Changing a nanobody against Acidaminobacter thioredoxin

Target sequence: MPNLMIPIESKAHLTQLLESEEILVVYFSSVDCSVCHSVRPKLEALLSEVPVKIAQVESTKFVDIAGQHLIFAMPTVLIFQEGKEILRESRFIDFQKIERLMSLAFD

Starting nanobody: QVQLQESGGGLVQPGGSLRLSCAASGSTISDYTVGWYRQAPGKQREPVAISRVGVSPRYAEPVKGRFTISRDNAQNKVYLQMNSLKPEDTAVYYCWLFNRSTGLDSWGQGTQVTVSS

Predicted starting complex, target first:
């Protein structure tokens, strides 16, 4: 099963995931972003065997969340470990870098 | 850039089988992530089966045990064997290739599968 993204429904929803998950992947996107639509299946497939959740934030709906995390480009992938940002990839996502990080985290 | 062409769709009765094929051209597929997605009327495109090099294939829960993804690197083709088909499997099925080294992907045009009595 591809690792399907969980749409964030509120700021509290994202906060709860950041607190409950040892490692959380957060995907900032918008419905109008064509690159975001291309990247989504790639990220879901890349992480299909990884025991992490991928939270998807609709950045035009949750402008406050996007601003809080300094999101200046779409798409942006953030990875948190114990609530702390450990990876940031924007616009041109380096999938091998993400894969290597996940391999080290769950090795 | 890799070009993809699906074939093998059609009309089949519940309980029947179909084998979808996806022919790739423009590059060899041996190092690619390959997959099948489907889109039913009024629904979003969803993954059905994903195969990465060196890893056992993964399947969506509704198709586990009924569908099998495979590839033939020598012929540059990807397959989806669909057994025990149900009306809820009715959809357009799309072949997908993804090269994680370049970040590039390709989609086929889709092939219609209709399961109806």
């Amino acid at each position: 099963m591809p690792n399907l993204m969980i749409p964030i429904e509120s700021k509290a929803h994202l906060t709860q995931l950041l607190e409950s998950e040892e490692i959380l992947v957060v995907y900032f996107s918008s419905v109008d972003c064509s690159v975001c639509h291309s990247v989504r299946p790639k990220l879901e497939a890349l992480l299909s065997e990884v025991p992490v959740k991928i939270a998807q934030v609709e950045s035009t709906k949750f402008v406050d969340i996007a601003g809080q995390h300094l999101i200046f480009a779409m798409p942006t992938v953030l990875i948190f470990q114990e609530g702390k940002e450990i990876l940031r990839e924007s616009r041109f996502i380096d999938f091998q870098k993400i894969e290597r990080l996940m391999s080290l985290a769950f090795d | 850039q890799v070009q993809l062409q699906e074939s093998g769709g059609g009309l089949v009765q519940p309980g029947g089988s179909l084998r979808l094929s996806c022919a790739a051209s423009g590059s060899t597929i041996s190092d690619y992530t390959v997959g099948w997605y489907r889109q039913a009327p009024g629904k979003q495109r969803e993954p059905v089966a994903i195969s990465r090099v060196g890893v056992s294939p993964r399947y969506a829960e509704p198709v586990k045990g009924r569908f099998t993804i495979s590839r033939d690197n020598a012929q540059n083709k990807v397959y989806l064997q669909m057994n025990s088909l149900k009306p809820e499997d009715t959809a357009v099925y799309y072949c997908w290739l993804f090269n994680r080294s370049t970040g590039l992907d390709s989609w086929g045009q889709g092939t219609q599968v209709t399961v109806s009595s």

The site on this thioredoxin had a helical part, including P41, K42, A45, L46, F95 and E99, and a loop part, including M1, P2, L4 and E49. The nanobody began with CDR3 against the helices, CDR2 reaching toward the target's N-terminus and E49, and framework residues resting on P2, L4 and P41. Its numbering here is sequential along the chain rather than by an antibody scheme.

Every structure and outcome you will meet was computed, with no assay behind it. Each step changed the current lead, meaning the best design up to that point.

Step 1. G103A, compared with the starting nanobody, produced looser predicted binding and was dropped. The backbone of G103, in CDR3, had hydrogen-bonded to the target's K42, whereas the alanine variant had no reliable pose. Glycine fits tight spaces and unusual backbone angles, so even a methyl group may have disturbed the loop.

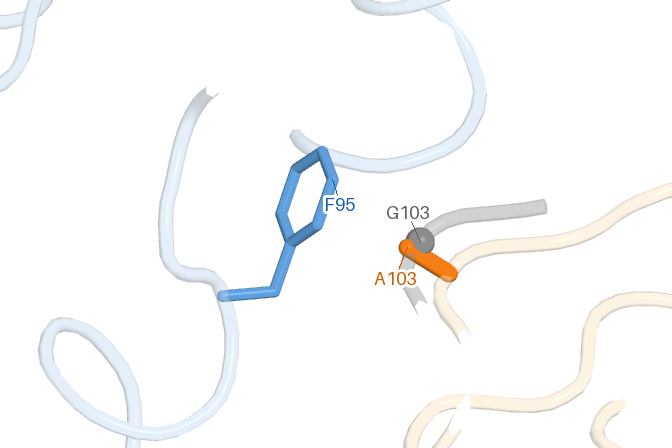
G103A near target F95, with the old side chain in gray, the new one in orange and target residues in blue. The close-ups each come from a single predicted structure, whose polar contacts are dashed; only those that persist from model to model count as bonds in the text.

Step 2. Next to the current lead, the R58N variant was predicted to bind far better, and it took over. In CDR2, R58 had simply rested against target M1. Asparagine kept that contact, hydrogen-bonded to the M1 backbone, and both touched and hydrogen-bonded to E49. Meanwhile, the binder's R52 gave up its salt bridge with E49, gaining contact with L46 and a hydrogen bond to the S48 backbone. A short amide seems to have suited this gap between the target's loops.

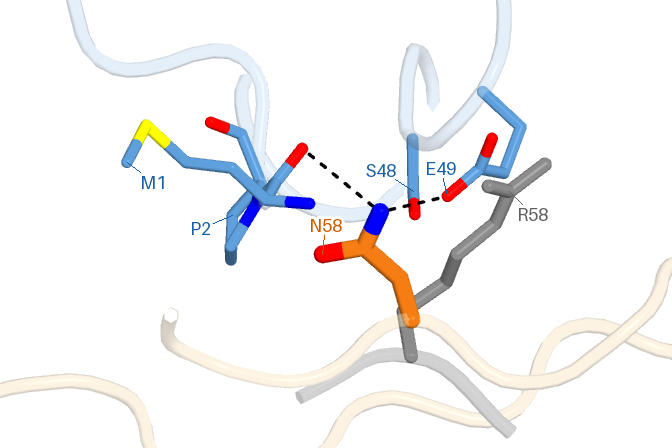
R58N with target M1, P2, S48 and E49.

Step 3. The computed effect of N58T/F98R was strongly unfavorable, so the lead stayed. No dependable pose emerged. The pair removed the amide that linked M1 and E49, along with a CDR3 ring that had packed against K42 and F95. Arginine beside a target lysine could be repulsive, but we cannot divide the blame.

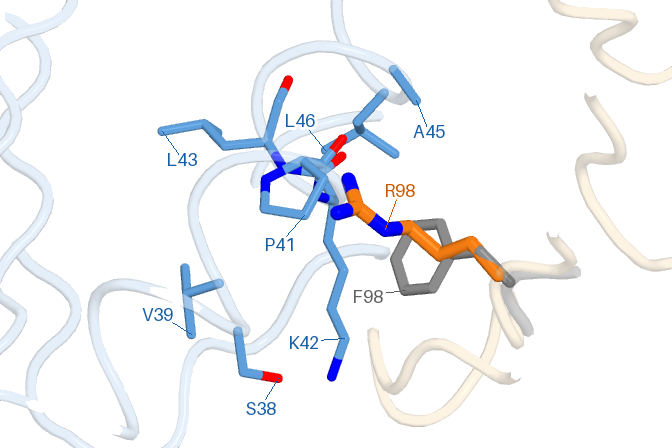
F98R overlaid on the earlier pose, near target P41, K42, A45 and L46.

Step 4. Against the current lead, G103R likely lost on binding by a wide margin and was set aside. The model could not place this variant with confidence. As with alanine, a side chain may have been unwelcome where the binder's backbone met K42, and this one added bulk and a like charge.

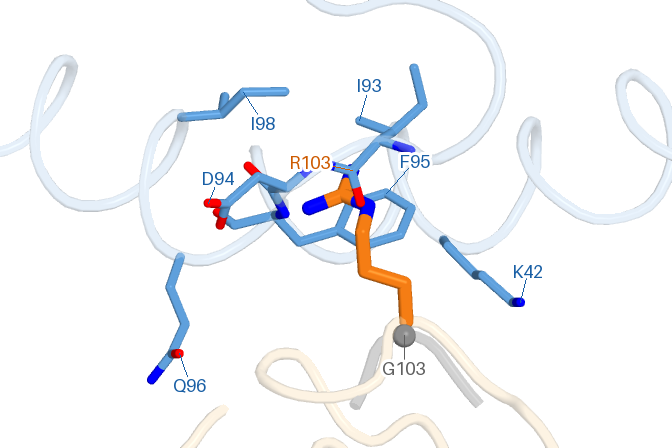
G103R overlaid on the earlier pose, near target K42, D94, F95 and Q96.

Step 5. The D105E variant was expected to lose a great deal of affinity and was not kept. D105, in CDR3, had packed against target K42 and formed a salt bridge with it; with glutamate, the pose became uncertain. Notice that the charge was unchanged. One extra methylene probably put the carboxylate in the wrong place.

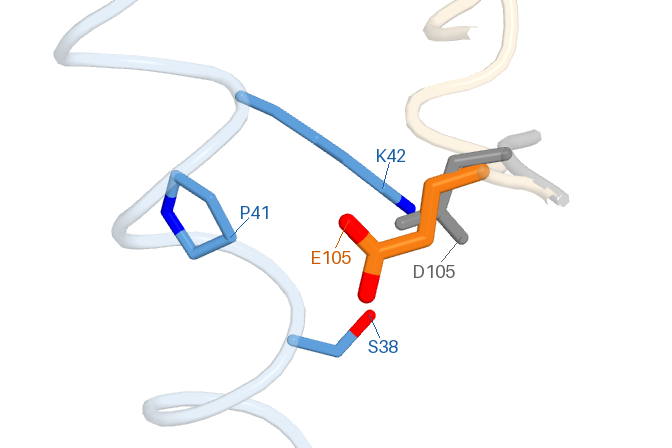
D105E overlaid on the earlier pose, near target S38, P41 and K42.

Step 6. For R100V, predicted affinity rose, and this became the current lead. R100, in CDR3, had touched L46 and E99 and made a salt bridge with the latter. Valine gave up E99 and nestled against L46, F95 and Q96, while framework P47 picked up contact with target L4. Covering this largely hydrophobic patch was apparently worth more than the ion pair.

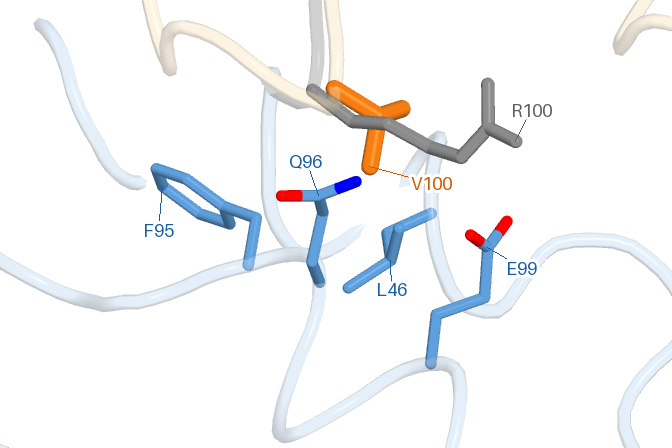
R100V with target L46, F95, Q96 and E99.

Step 7. Y59V/S101R produced about the same predicted binding as the current lead, which stayed in place. In CDR2, Y59 had shared a backbone-to-backbone hydrogen bond with target M1, whereas valine only grazed that residue. In CDR3, arginine lay against Q96 just as serine had. Either both changes mattered little or their effects cancelled.

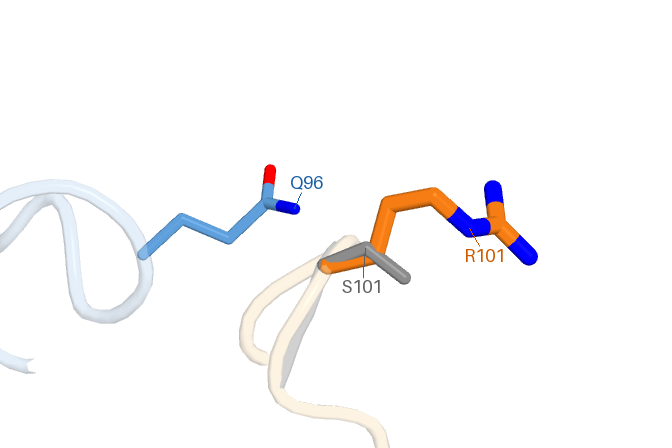
S101R, from the paired change, with target Q96.

Step 8. S101R alone was predicted to bind about as well as the current lead and was not adopted. Again, the longer side chain found no partner beyond Q96. This suggested that position 101 was tolerant, and that Y59V had also been roughly neutral in the previous step.

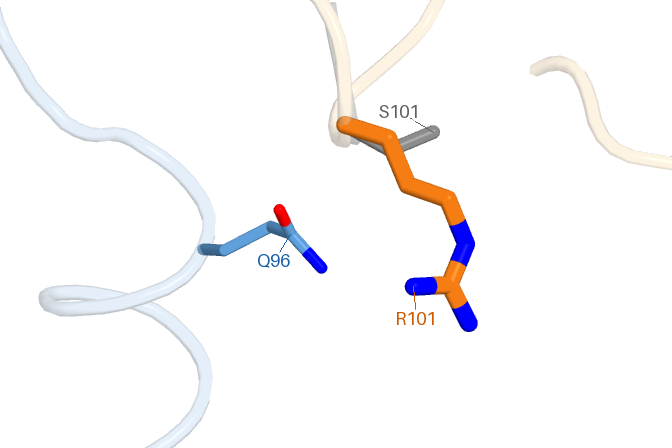
S101R with target Q96.

Step 9. The modelled effect of N58M/D105E was heavily unfavorable, and the pair was discarded. There was no trustworthy pose to inspect. Methionine lacked the amide that had bonded to the M1 backbone, but D105E had already been very costly alone at the K42 salt bridge. We therefore learned little about methionine itself.

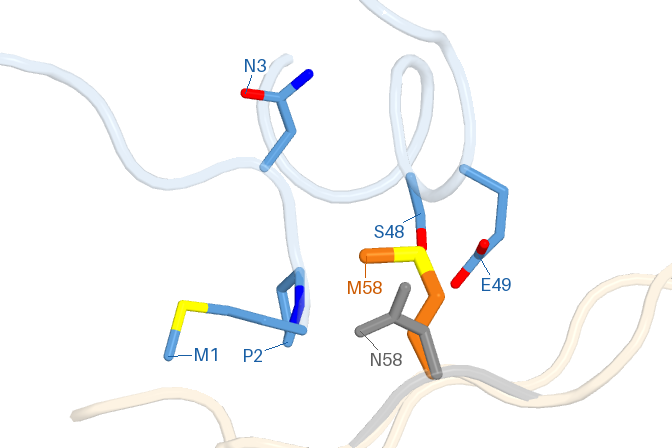
N58M overlaid on the earlier pose, near target M1, P2, S48 and E49.

Step 10. N58Y/F98Y likely lost badly to the current lead and went no further. The prediction settled on no clear arrangement. A large ring at 58 may have crowded M1 and E49, or a hydroxyl at 98 may have spoiled the packing against K42 and F95. Neither change was tested separately.

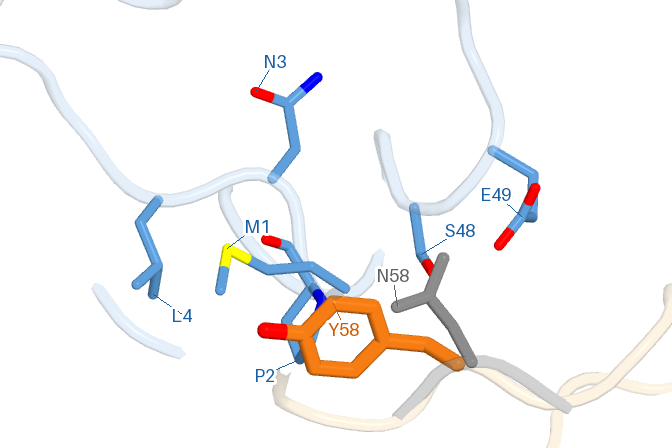
N58Y overlaid on the earlier pose, near target M1, P2, L4 and E49.

Step 11. The R52Y variant was expected to give up much of the lead's affinity and was rejected. R52, in CDR2, had packed against L46, hydrogen-bonded to the L46 and S48 backbones, and paired with E99. Tyrosine instead touched L4, E44 and A45, with a hydrogen bond to E44, in a shifted pose. The binder's P47 left P2 and L4 for P41, its Y37 lost P41, and its T33 and I50 picked up A45 and P41, respectively. These new contacts evidently did not make up for the arginine's network, which may have held the binder in register.

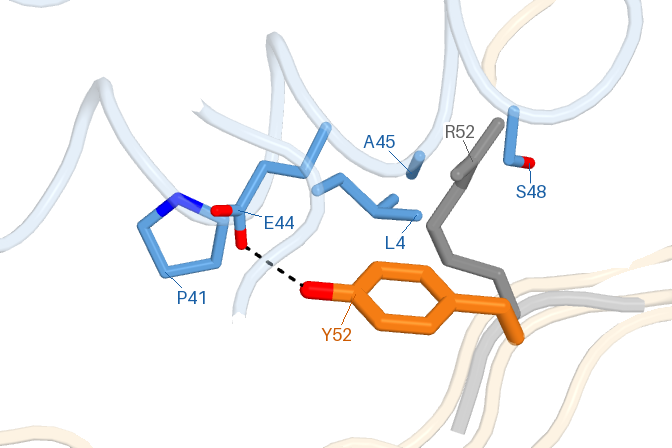
R52Y with the old binder laid onto the new pose, near target L4, P41, E44, A45 and S48.

Step 12. For R52P/G103S, predicted affinity fell steeply, leaving the lead unchanged. No convincing pose was found. Proline could not supply the arginine's bonds to L46, S48 and E99, and serine put a side chain on the glycine facing K42. Both positions had already proved sensitive, so either could have been responsible.

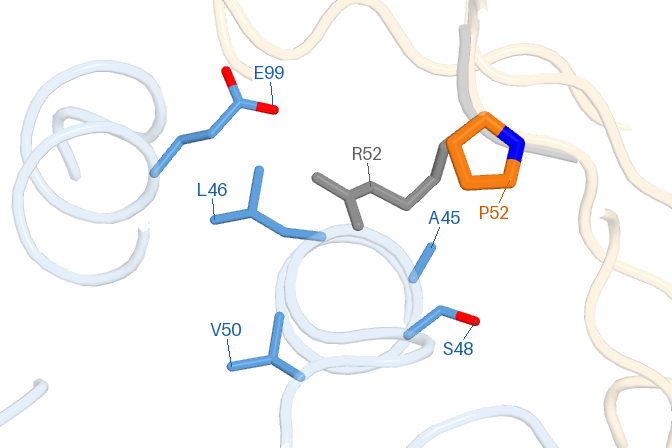
R52P overlaid on the earlier pose, near target A45, L46, S48 and E99.

Step 13. W96E produced far looser predicted binding and was abandoned. The CDR3 tryptophan had spread across target P41, K42 and A45, and without it the placement was unreliable. You might expect glutamate to welcome a nearby lysine, but this surface seems to have needed broad, nonpolar cover.

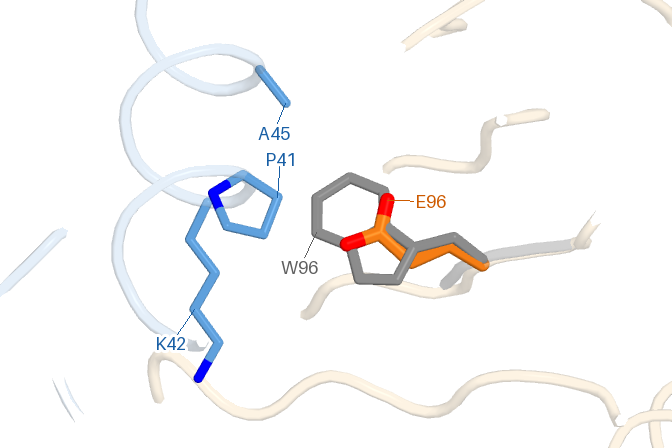
W96E overlaid on the earlier pose, near target P41, K42 and A45.

Step 14. The V55A/Y59V variant was predicted to bind better, and both changes were carried forward. In CDR2, V55 had only brushed E49, and alanine made no consistent contact. V59 again skimmed M1 without the backbone hydrogen bond. Elsewhere, binder P47 gained M1, while Y37, R52 and N58 lost their packing against P41, L46 and E49, respectively. These contacts did not readily explain the gain. The earlier ties hinted at a role for V55A, but it was never tried alone.

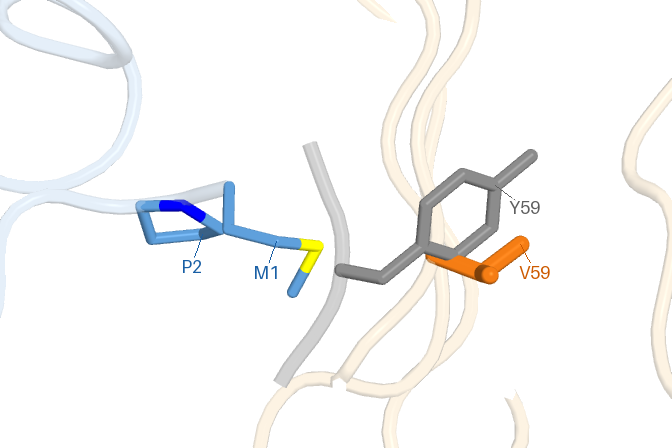
Y59V with target M1 and P2.

Step 15. The computed effect of V59I was unfavorable, so valine stayed. Isoleucine made glancing contact with target P2 as well as M1, but the binder's P47 lost its hold on M1. The extra carbon may have nudged the target's N-terminus away from the framework.

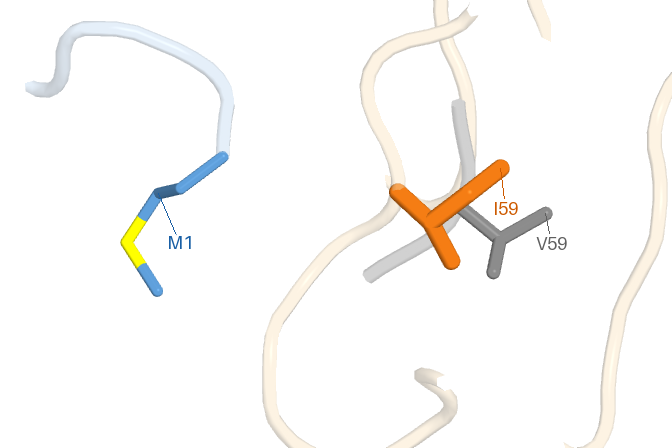
V59I with target M1.

Step 16. Against the current lead, F98L likely lost by a large margin and was not retained. F98 had packed against K42 and F95, and the leucine variant yielded no credible pose. Since leucine is also hydrophobic, the size and flat face of the ring probably mattered.

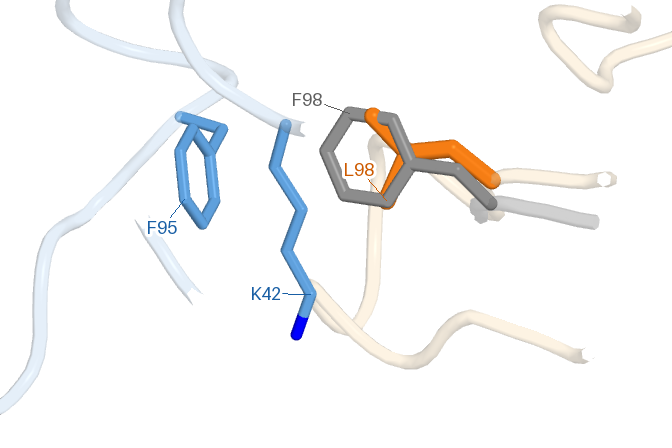
F98L overlaid on the earlier pose, near target K42 and F95.

The best design came from step 14 and carried V55A/R58N/Y59V/R100V. It was predicted to bind far better than the starting nanobody, with a confidently modelled interface.

Final nanobody: QVQLQESGGGLVQPGGSLRLSCAASGSTISDYTVGWYRQAPGKQREPVAISRVGASPNVAEPVKGRFTISRDNAQNKVYLQMNSLKPEDTAVYYCWLFNVSTGLDSWGQGTQVTVSS

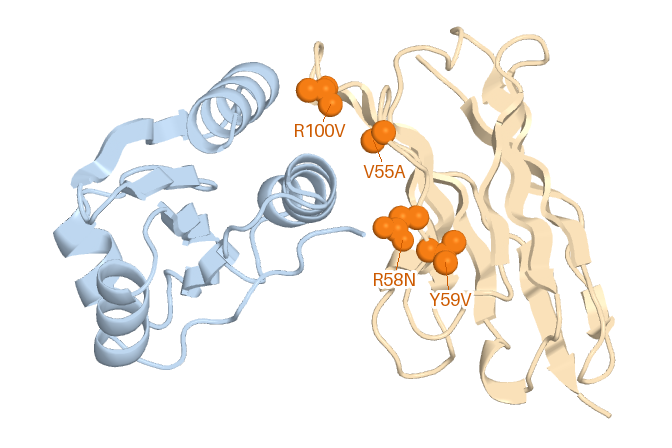
The whole final complex, with the target in pale blue, the binder in pale orange and side chains that differ from the start as orange spheres.

So what did this target want? On its helices, the predictions favored close-fitting cover from CDR3: tryptophan at 96 over P41, K42 and A45, phenylalanine at 98 against K42 and F95, and a compact hydrophobic valine at 100 against L46, F95 and Q96. Target K42 was central, also meeting the backbone of binder G103 and the short acid D105.

On its loops, they favored well-placed polar groups from CDR2: arginine at 52 reaching the S48 backbone, and asparagine at 58 between M1 and E49. Framework P47 covered M1, P2 and L4, and W107 rested on P41. Alanine at 55 and valine at 59 helped as a pair, while 101 accepted serine or arginine.

The predictions argued against adding a side chain at 103, lengthening the acid at 105, replacing the rings at 96 and 98, removing the arginine at 52, or enlarging valine 59 to isoleucine. Even conservative changes could be costly in these models, where shape and reach appeared to matter as much as charge.